Sequence changes in a nanobody modelled against a bacterial cupin domain-containing protein

The binder covered a surface of a bacterial cupin domain-containing protein where strands and loops met. The strands offered aromatic and aliphatic side chains mixed with charged ones, and the neighbouring loops added prolines, arginines and aspartates. The binder was a nanobody (VHH) of 124 residues. All structures and outcomes were computed rather than measured, the effect of each change being inferred from a prediction of the interface.

Target sequence: MRFVHHPAATVTGPLQPKGQRPGADSGDPQISSVAFDAPDDVRVGVWQCEPGGWPVRNRPDTETCYILSGRATITDAATGDRYEVVAGDVIVQPKGWSGRWDVTETVRKVYSIGVPAADG

Starting nanobody sequence: QVQLQQSGGGLVQAGGSLRLSCAASGRTFSSYPNGWFRQAPGKEREFVGGIGSGSRYITYADSVRGRFTISRDDAKATVYLQMNSLKPEDTAVYYCATIKEDIYYLEEDYFDIWGQGTQVTVSS

In silico complex, binder last:
Amino acid sequence: MRFVHHPAATVTGPLQPKGQRPGADSGDPQISSVAFDAPDDVRVGVWQCEPGGWPVRNRPDTETCYILSGRATITDAATGDRYEVVAGDVIVQPKGWSGRWDVTETVRKVYSIGVPAADG
Amino acid sequence: QVQLQQSGGGLVQAGGSLRLSCAASGRTFSSYPNGWFRQAPGKEREFVGGIGSGSRYITYADSVRGRFTISRDDAKATVYLQMNSLKPEDTAVYYCATIKEDIYYLEEDYFDIWGQGTQVTVSS
């Protein structure tokens, strides 16, 4: 019941348009996505975003993702460090993290968003 | 068109409990994320906790984890925030919110449908 398989065509294929990335402050970053069936304690899917930028404020959860294609600069708000993110990279945006994304070439990623287990 | 009707709230002494309710109208609630946010006077609105489209995907802000519990009753199209062990710093207007699109992110900027707000005041 818990094992789930999504073939490569569902990862690289068409996505559903979802409009502008909310909170965008530069460009017109249009997102597309598909959510995969997954266990209740994780969210998994494919997300794509055209060039543009937005802040990330105090993430409610931790996202791990694999970058399939594209290019973005991610800036960590606490340190000011900038990271150029490209295809093949794995990134982790932990719960509580603040920073920003600036997409310069349309990014497609596979993401997994988990939550801490409840205390107990 | 989805509208959110909040209820509950009020004045309670520190250590007490309150339960907030958020009922959706205008469509089935079952597949959309719900979030709870709060805003104290003079402060930015902050995330309290959220429940994803799956009933077991729940996360809380660190300041409330272990004290607050989110639950959802899909048959009643209602989300609840059970607040226990309340502290004066929990005093705020509490908002429930949901997302028009089927997107599985709980970041505040994704929420575009908001309840009217419910005052919670916790006295010393």
């Amino acid at each position: 019941m818990r094992f789930v398989h999504h073939p490569a065509a569902t990862v690289t294929g068409p996505l559903q348009p979802k409009g502008q990335r909310p909170g965008a402050d530069s460009g017109d970053p249009q997102i597309s996505s598909v959510a995969f069936d997954a266990p209740d304690d994780v969210r998994v899917g494919v997300w794509q975003c055209e060039p543009g930028g937005w802040p990330v404020r105090n993430r409610p959860d931790t996202e791990t993702c694999y970058i399939l294609s594209g290019r973005a600069t991610i800036t960590d708000a606490a340190t000011g460090d900038r990271y150029e993110v490209v295809a093949g990279d794995v990134i982790v945006q932990p719960k509580g993290w603040s920073g920003r994304w600036d997409v310069t070439e349309t990014v497609r990623k596979v993401y997994s968003i988990g939550v801490p287990a409840a205390d107990g | 068109q989805v509208q959110l009707q909040q209820s509950g709230g009020g004045l309670v002494q520190a250590g007490g409990s309150l339960r907030l309710s958020c009922a959706a109208s205008g469509r089935t609630f079952s597949s959309y994320p719900n979030g709870w946010f709060r805003q104290a006077p003079g402060k930015e609105r902050e995330f309290v906790g959220g429940i994803g489209s799956g009933s077991r995907y729940i996360t809380y802000a660190d300041s409330v984890r272990g004290r607050f519990t989110i639950s959802r009753d899909d048959a009643k199209a209602t989300v609840y925030l059970q607040m226990n062990s309340l502290k004066p710093e929990d005093t705020a207007v509490y908002y429930c919110a949901t997302i028009k699109e089927d997107i599985y992110y709980l970041e505040e900027d994704y929420f575009d449908i908001w309840g009217q707000g419910t005052q919670v005041t916790v006295s010393s």

Residues were numbered sequentially along each chain, without an antibody numbering scheme. In the starting model, the nanobody's CDR3 loop reached the target's Lys18, Arg21 to Gly23, Arg43, Trp47 and Glu63, among others. CDR2 lay against target Asp40, Arg43, Pro60, Asp61 and Ile113 to Val115, while framework residues met target Pro60, Lys95 and Asp119. Each trial was made on, and compared with, the best design up to that point, called the working design.

Trial 1. The CDR3 change p.Tyr105His was predicted to be damaging and was not kept. Nanobody Tyr105 had rested against Trp47, Glu63 and Ile113 on the target's strands and formed a hydrogen bond with Glu63. With histidine, the complex could not be modelled reliably, so no new contacts could be assigned. The smaller, more polar ring was probably a poorer partner for the nonpolar tryptophan and isoleucine.

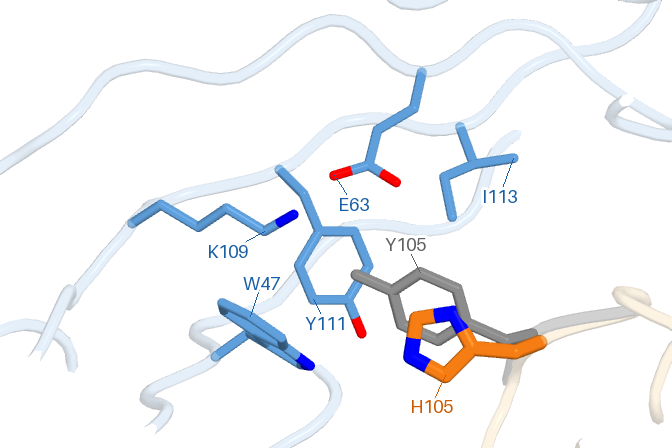
The p.Tyr105His change beside target Trp47, Glu63 and Ile113, with the old side chain in gray, the new one in orange and target residues in blue. Dashes in these pictures mark polar contacts in a single prediction; a bond that most other predictions lack is treated as absent in the text.

Trial 2. Also in CDR3, p.Tyr110Trp gave a large predicted loss, and tyrosine was retained. The nanobody's Tyr110 had lain against Arg21 and Pro22 of a target loop and Ile31 of a strand. The tryptophan variant had no dependable placement on the target. Aromatic character alone was evidently insufficient, perhaps because the larger double ring did not fit the space.

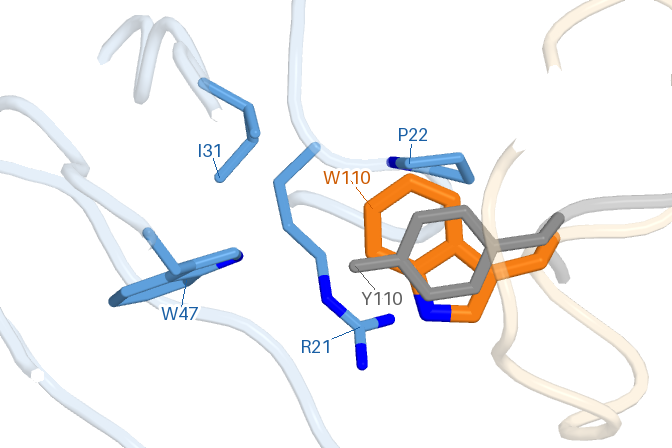
The p.Tyr110Trp change with target Arg21, Pro22, Ile31 and Trp47.

Trial 3. The change p.Tyr110Gln was predicted to be severely damaging and was discarded. The model no longer settled on a trustworthy arrangement of the two proteins. Glutamine can form hydrogen bonds, as tyrosine can, but its flexible chain probably could not replace a broad ring against target Arg21, Pro22 and Ile31.

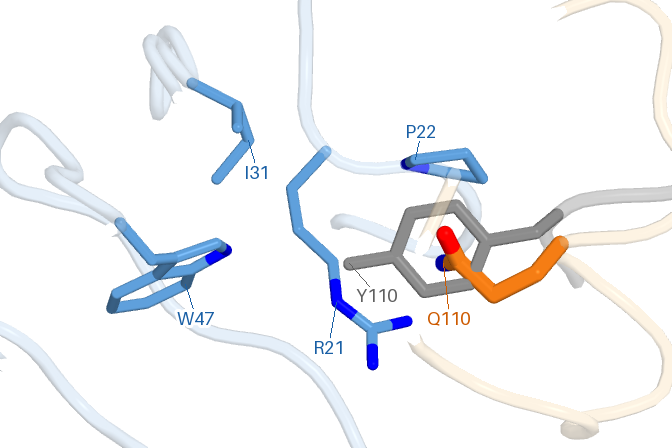
The p.Tyr110Gln change near target Arg21, Pro22 and Ile31.

Trial 4. With p.Tyr110Thr the predicted loss was large, and the working design stayed as it was. The position of the nanobody became uncertain. Threonine carries a hydroxyl on a short, branched side chain, which presumably fell short of the target's Arg21, Pro22 and Ile31.

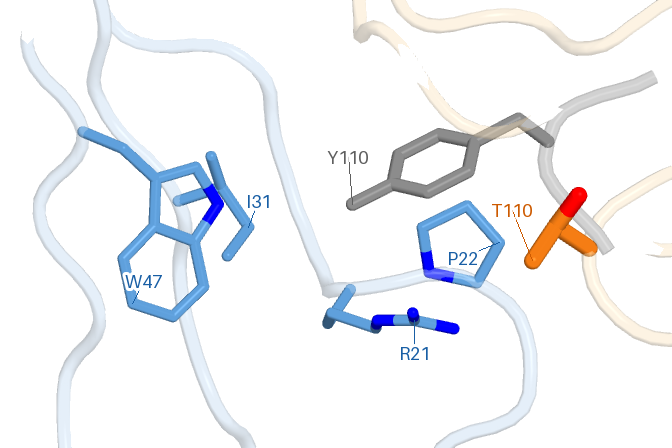
Target Arg21, Pro22 and Ile31 around the p.Tyr110Thr change.

Trial 5. In CDR2, p.Tyr57Val was predicted to be damaging and was not adopted. Nanobody Tyr57 had spanned the target's Arg43, Ile113, Gly114 and Val115, with a hydrogen bond to Asp61 and a main-chain hydrogen bond to the main chain of Asp40. No reliable complex emerged for the valine variant. A short aliphatic side chain was unlikely to cover so wide a surface, and it had no polar group to offer the target's aspartate.

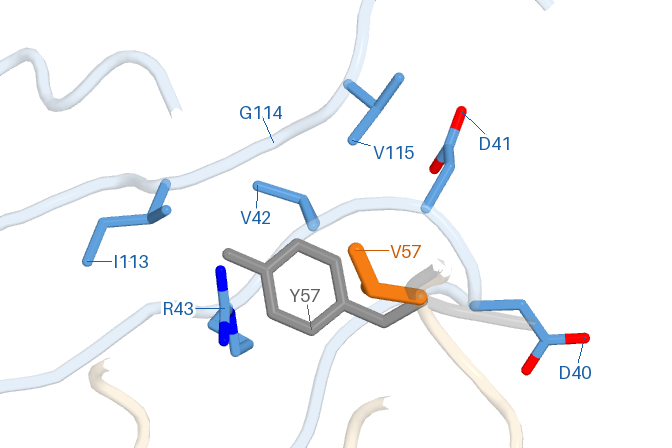
The p.Tyr57Val change with target Asp40, Arg43, Ile113, Gly114 and Val115.

Trial 6. The CDR3 change p.Tyr105Phe was predicted to be advantageous and entered the working design. Removing the hydroxyl ended this residue's hydrogen bond and contact with target Glu63. The ring remained against target Trp47 and Ile113 and now also met Tyr111. Taken with the histidine result, this suggested that the site preferred a nonpolar ring to a hydrogen-bonding one. The gain came even though nanobody Glu107 now lay near the like charge of target Glu63.

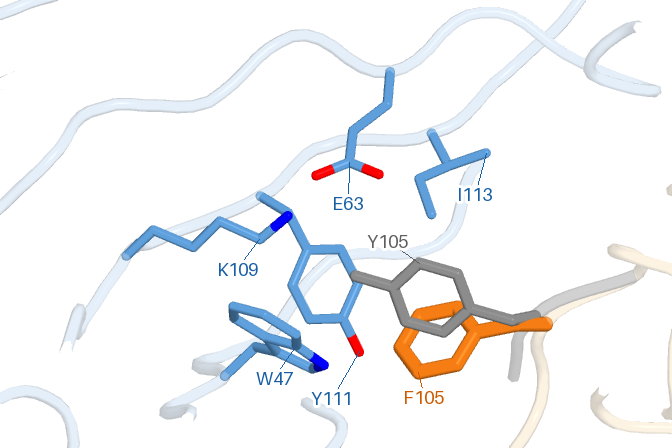
The p.Tyr105Phe change among target Trp47, Glu63, Tyr111 and Ile113.

Trial 7. The CDR2 change p.Thr59Met brought a predicted loss and was set aside. Nanobody Thr59 had formed a hydrogen bond with the main chain of target Pro60 and touched both Pro60 and Val115. Methionine contacted target Pro60, Asp61 and Pro116, without the hydrogen bond. Elsewhere, nanobody Arg56 lost its packing against target Asp40, and the main chain of nanobody Asp102 lost a hydrogen bond to target Lys18. The long side chain may have shifted the nanobody enough to disturb these more distant contacts.

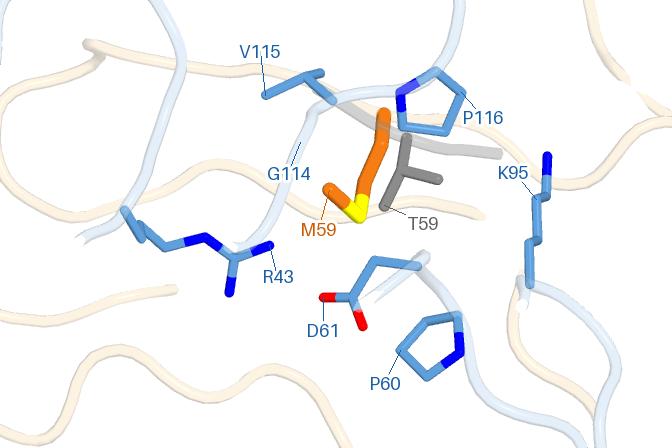
The p.Thr59Met change beside target Pro60, Asp61, Val115 and Pro116.

Trial 8. The change p.Tyr57Trp was predicted to be damaging, so the tyrosine remained. In the working design, nanobody Tyr57 had touched target Asp41, Arg43 and Ile113 to Val115, with hydrogen bonds to Asp40 and Asp61. Tryptophan contacted only Asp41 and Arg43 of the target, and its main-chain hydrogen bond went to Asp41. Nanobody Thr59 also lost its hydrogen bond and contact with target Pro60, and nanobody Arg56 no longer rested against target Asp40. With both a smaller and a larger side chain faring worse, the site seemed matched to the length and terminal hydroxyl of tyrosine.

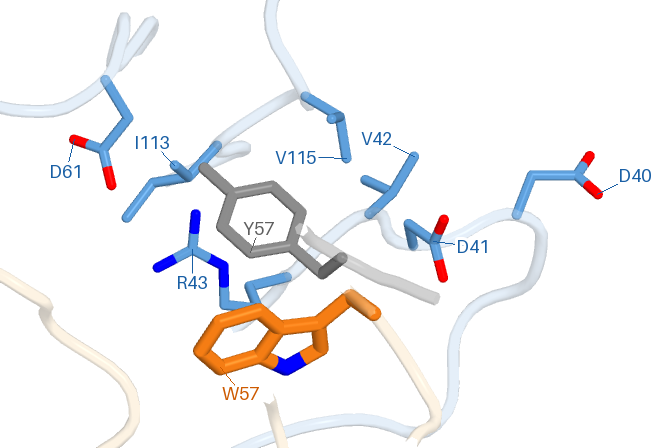
The p.Tyr57Trp change with target Asp40, Asp41, Arg43, Asp61 and Ile113.

Trial 9. In CDR2, p.Gly52Ala was predicted to be tolerated, with no clear advantage, and was not carried forward. Nanobody Gly52 had only grazed target Arg43, whereas the added methyl group made proper contact with it. Nanobody Thr59 lost its contact with target Val115, and nanobody Glu107 was no longer close to target Glu63. There appeared to be room for a methyl group, but these small differences yielded no net benefit.

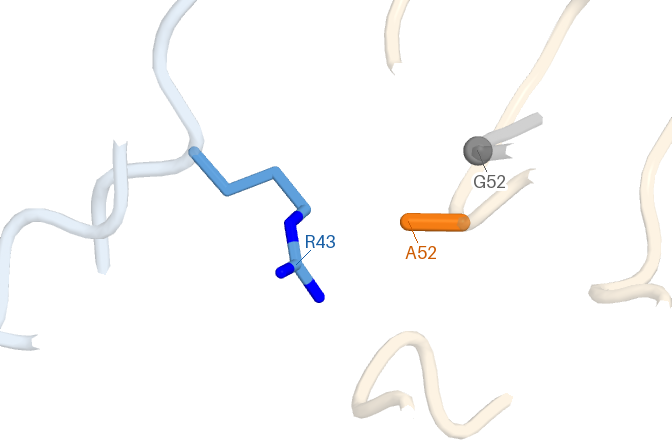
The p.Gly52Ala change next to target Arg43.

Trial 10. The CDR3 change p.Tyr104Asp produced a predicted gain and joined Phe105 in the working design. Nanobody Tyr104 had touched target Ala35 and formed a hydrogen bond from its main chain to target Arg43. Aspartate gave up those interactions, but lay against Arg43 and formed a salt bridge with it. A negative charge facing this strand arginine was apparently worth more than an aromatic ring against a small alanine.

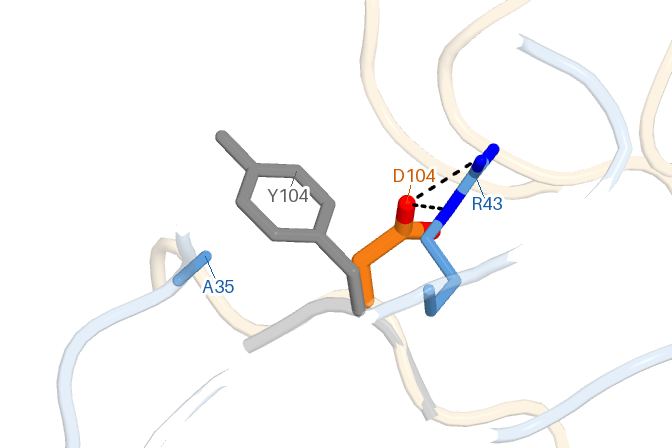
The p.Tyr104Asp change with target Ala35 and Arg43.

Trial 11. The change p.Tyr110Asp was predicted to be strongly damaging and was rejected. In the current working design, nanobody Tyr110 had rested on target Arg21 and Pro22, and with aspartate the complex could not be placed with any certainty. A nearby arginine was thus no guarantee that an acid would help. The ring probably supplied a flat surface for the arginine and proline that a short carboxylate could not.

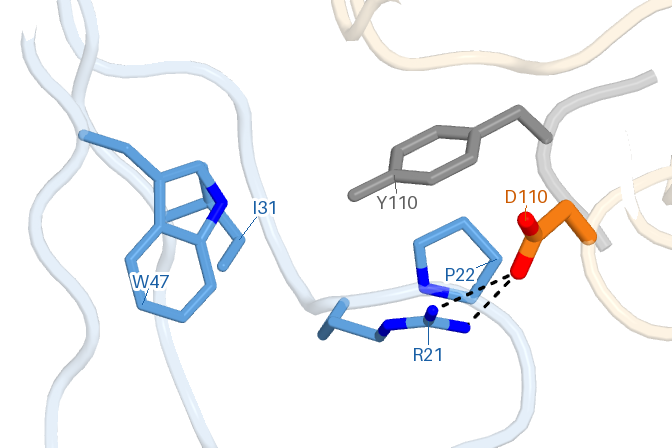
The p.Tyr110Asp change near target Arg21 and Pro22.

Trial 12. For p.Tyr110Ala, the prediction was a large loss, and the change was dropped. The model offered no dependable binding arrangement. Alanine removed the ring without adding charge or a polar group, which suggested that losing the ring's contact with target Arg21 and Pro22 was costly in itself.

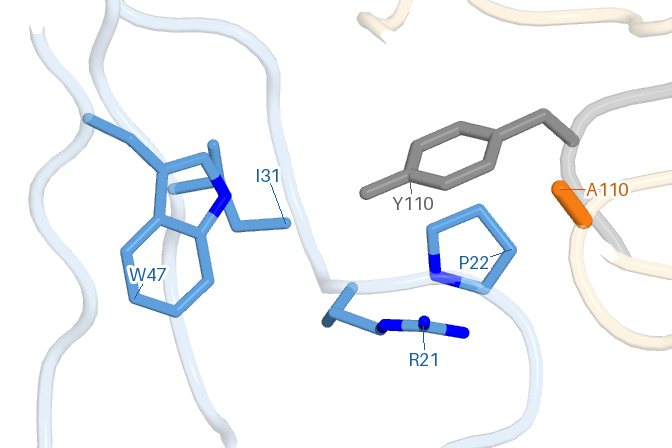
Target Arg21, Pro22, Ile31 and Trp47 around the p.Tyr110Ala change.

Trial 13. The change p.Tyr110Asn led to a large predicted loss, leaving the working design unaltered. The docking was again too uncertain for contacts to be read. The small, neutral amide fared much as aspartate had, so size and shape seemed to matter more than charge beside target Arg21 and Pro22.

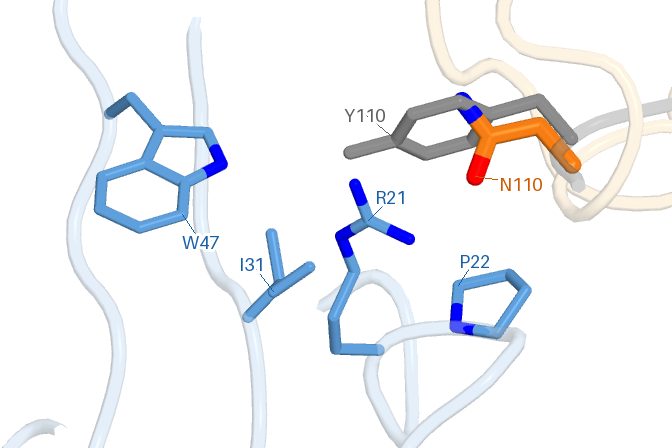
The p.Tyr110Asn change beside target Arg21, Pro22 and Ile31.

Trial 14. In CDR2, p.Thr59Ile was predicted to be tolerated without improvement, and threonine was kept. Isoleucine lost the hydrogen bond to the main chain of target Pro60, but still touched that residue and also reached target Pro116. Nanobody Glu101 gained a salt bridge with target Lys18, and nanobody Asp104 gained a hydrogen bond and contact with target Tyr111. In exchange, nanobody Arg56 and Tyr57 lost some of their interactions with target Asp40 and Asp41. These shifts may have cancelled out. Because isoleucine also lacks a hydroxyl, the missing hydrogen bond was unlikely to be the whole explanation for the loss with methionine.

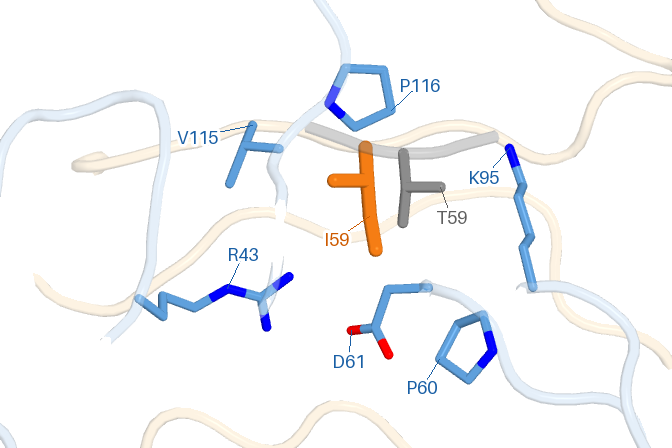
The p.Thr59Ile change with target Pro60, Val115 and Pro116.

Trial 15. The CDR2 change p.Ser55Gly was predicted to be advantageous and was added to the working design. Neither serine nor glycine at this nanobody position made a persistent contact with the target. The only difference noted was the loss of the main-chain hydrogen bond between nanobody Tyr57 and target Asp40, so the contacts did not explain the gain. Glycine allows more main-chain conformations and might have eased the shape of the loop, although this remained conjecture.

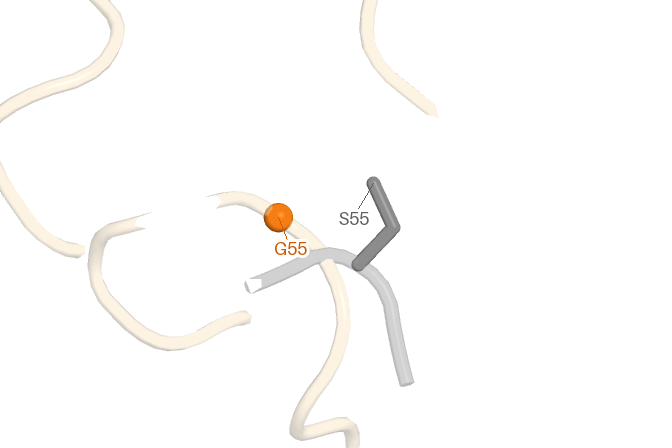
The p.Ser55Gly change, with no target residue close enough to be drawn.

Trial 16. The change p.Thr59Ser was predicted to be tolerated, with essentially no effect, and was not taken up. Serine preserved the hydrogen bond to the main chain of target Pro60, but lacked threonine's nonpolar contacts with target Pro60 and Val115. The methyl group therefore seemed dispensable when the hydroxyl was present.

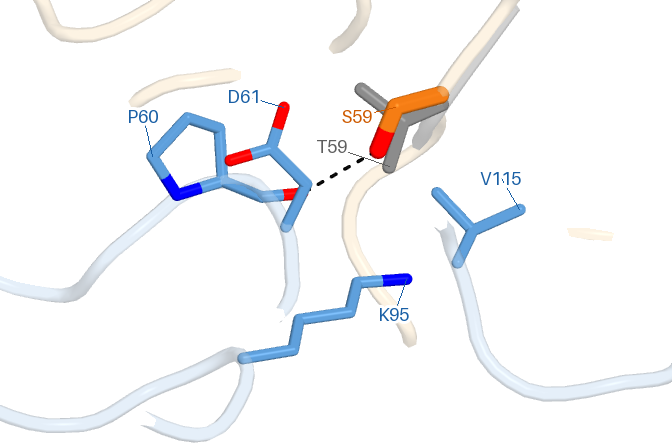
The p.Thr59Ser change near target Pro60, Asp61 and Val115.

The best design overall carried p.Ser55Gly, p.Tyr104Asp and p.Tyr105Phe. It was predicted to be far better than the starting nanobody, and its interface was modelled with confidence.

Final nanobody sequence: QVQLQQSGGGLVQAGGSLRLSCAASGRTFSSYPNGWFRQAPGKEREFVGGIGSGGRYITYADSVRGRFTISRDDAKATVYLQMNSLKPEDTAVYYCATIKEDIDFLEEDYFDIWGQGTQVTVSS

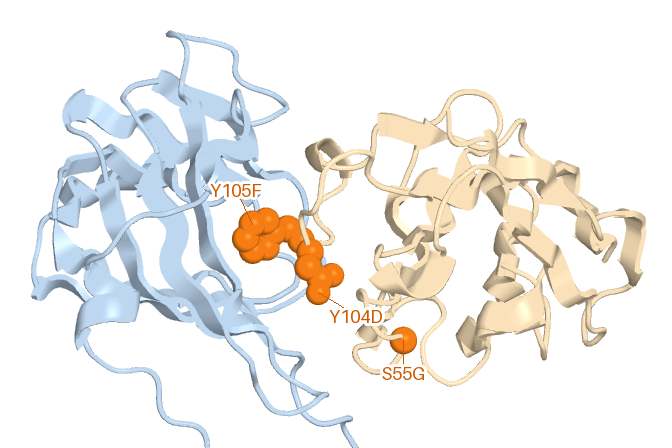
The whole final complex, with the target in pale blue, the nanobody in pale orange and the side chains that differ from the start as orange spheres.

The predictions favored an interface built on three aromatic residues of the nanobody. Position 110 was the most sensitive of those tested and called for tyrosine against target Arg21 and Pro22. Position 57 also suited tyrosine, lying across target Arg43, Ile113 and Gly114 with a hydrogen bond to Asp61. Position 105 did best with the nonpolar ring of phenylalanine among target Trp47, Tyr111 and Ile113. Beyond these rings, the predictions favored aspartate at nanobody position 104, paired with target Arg43, and glycine at 55. Position 59 accepted threonine, serine or isoleucine, and position 52 glycine or alanine.

The final model also held salt bridges from nanobody Arg56 to target Asp40, Asp62 to target Lys95, Glu107 to target Arg21 and Arg59, and Asp109 to target Arg21, although none of these nanobody residues was varied. The changes to avoid, according to the predictions, were small, polar or acidic replacements at nanobody position 110, tryptophan at either 57 or 110, valine at 57, histidine at 105 and methionine at 59.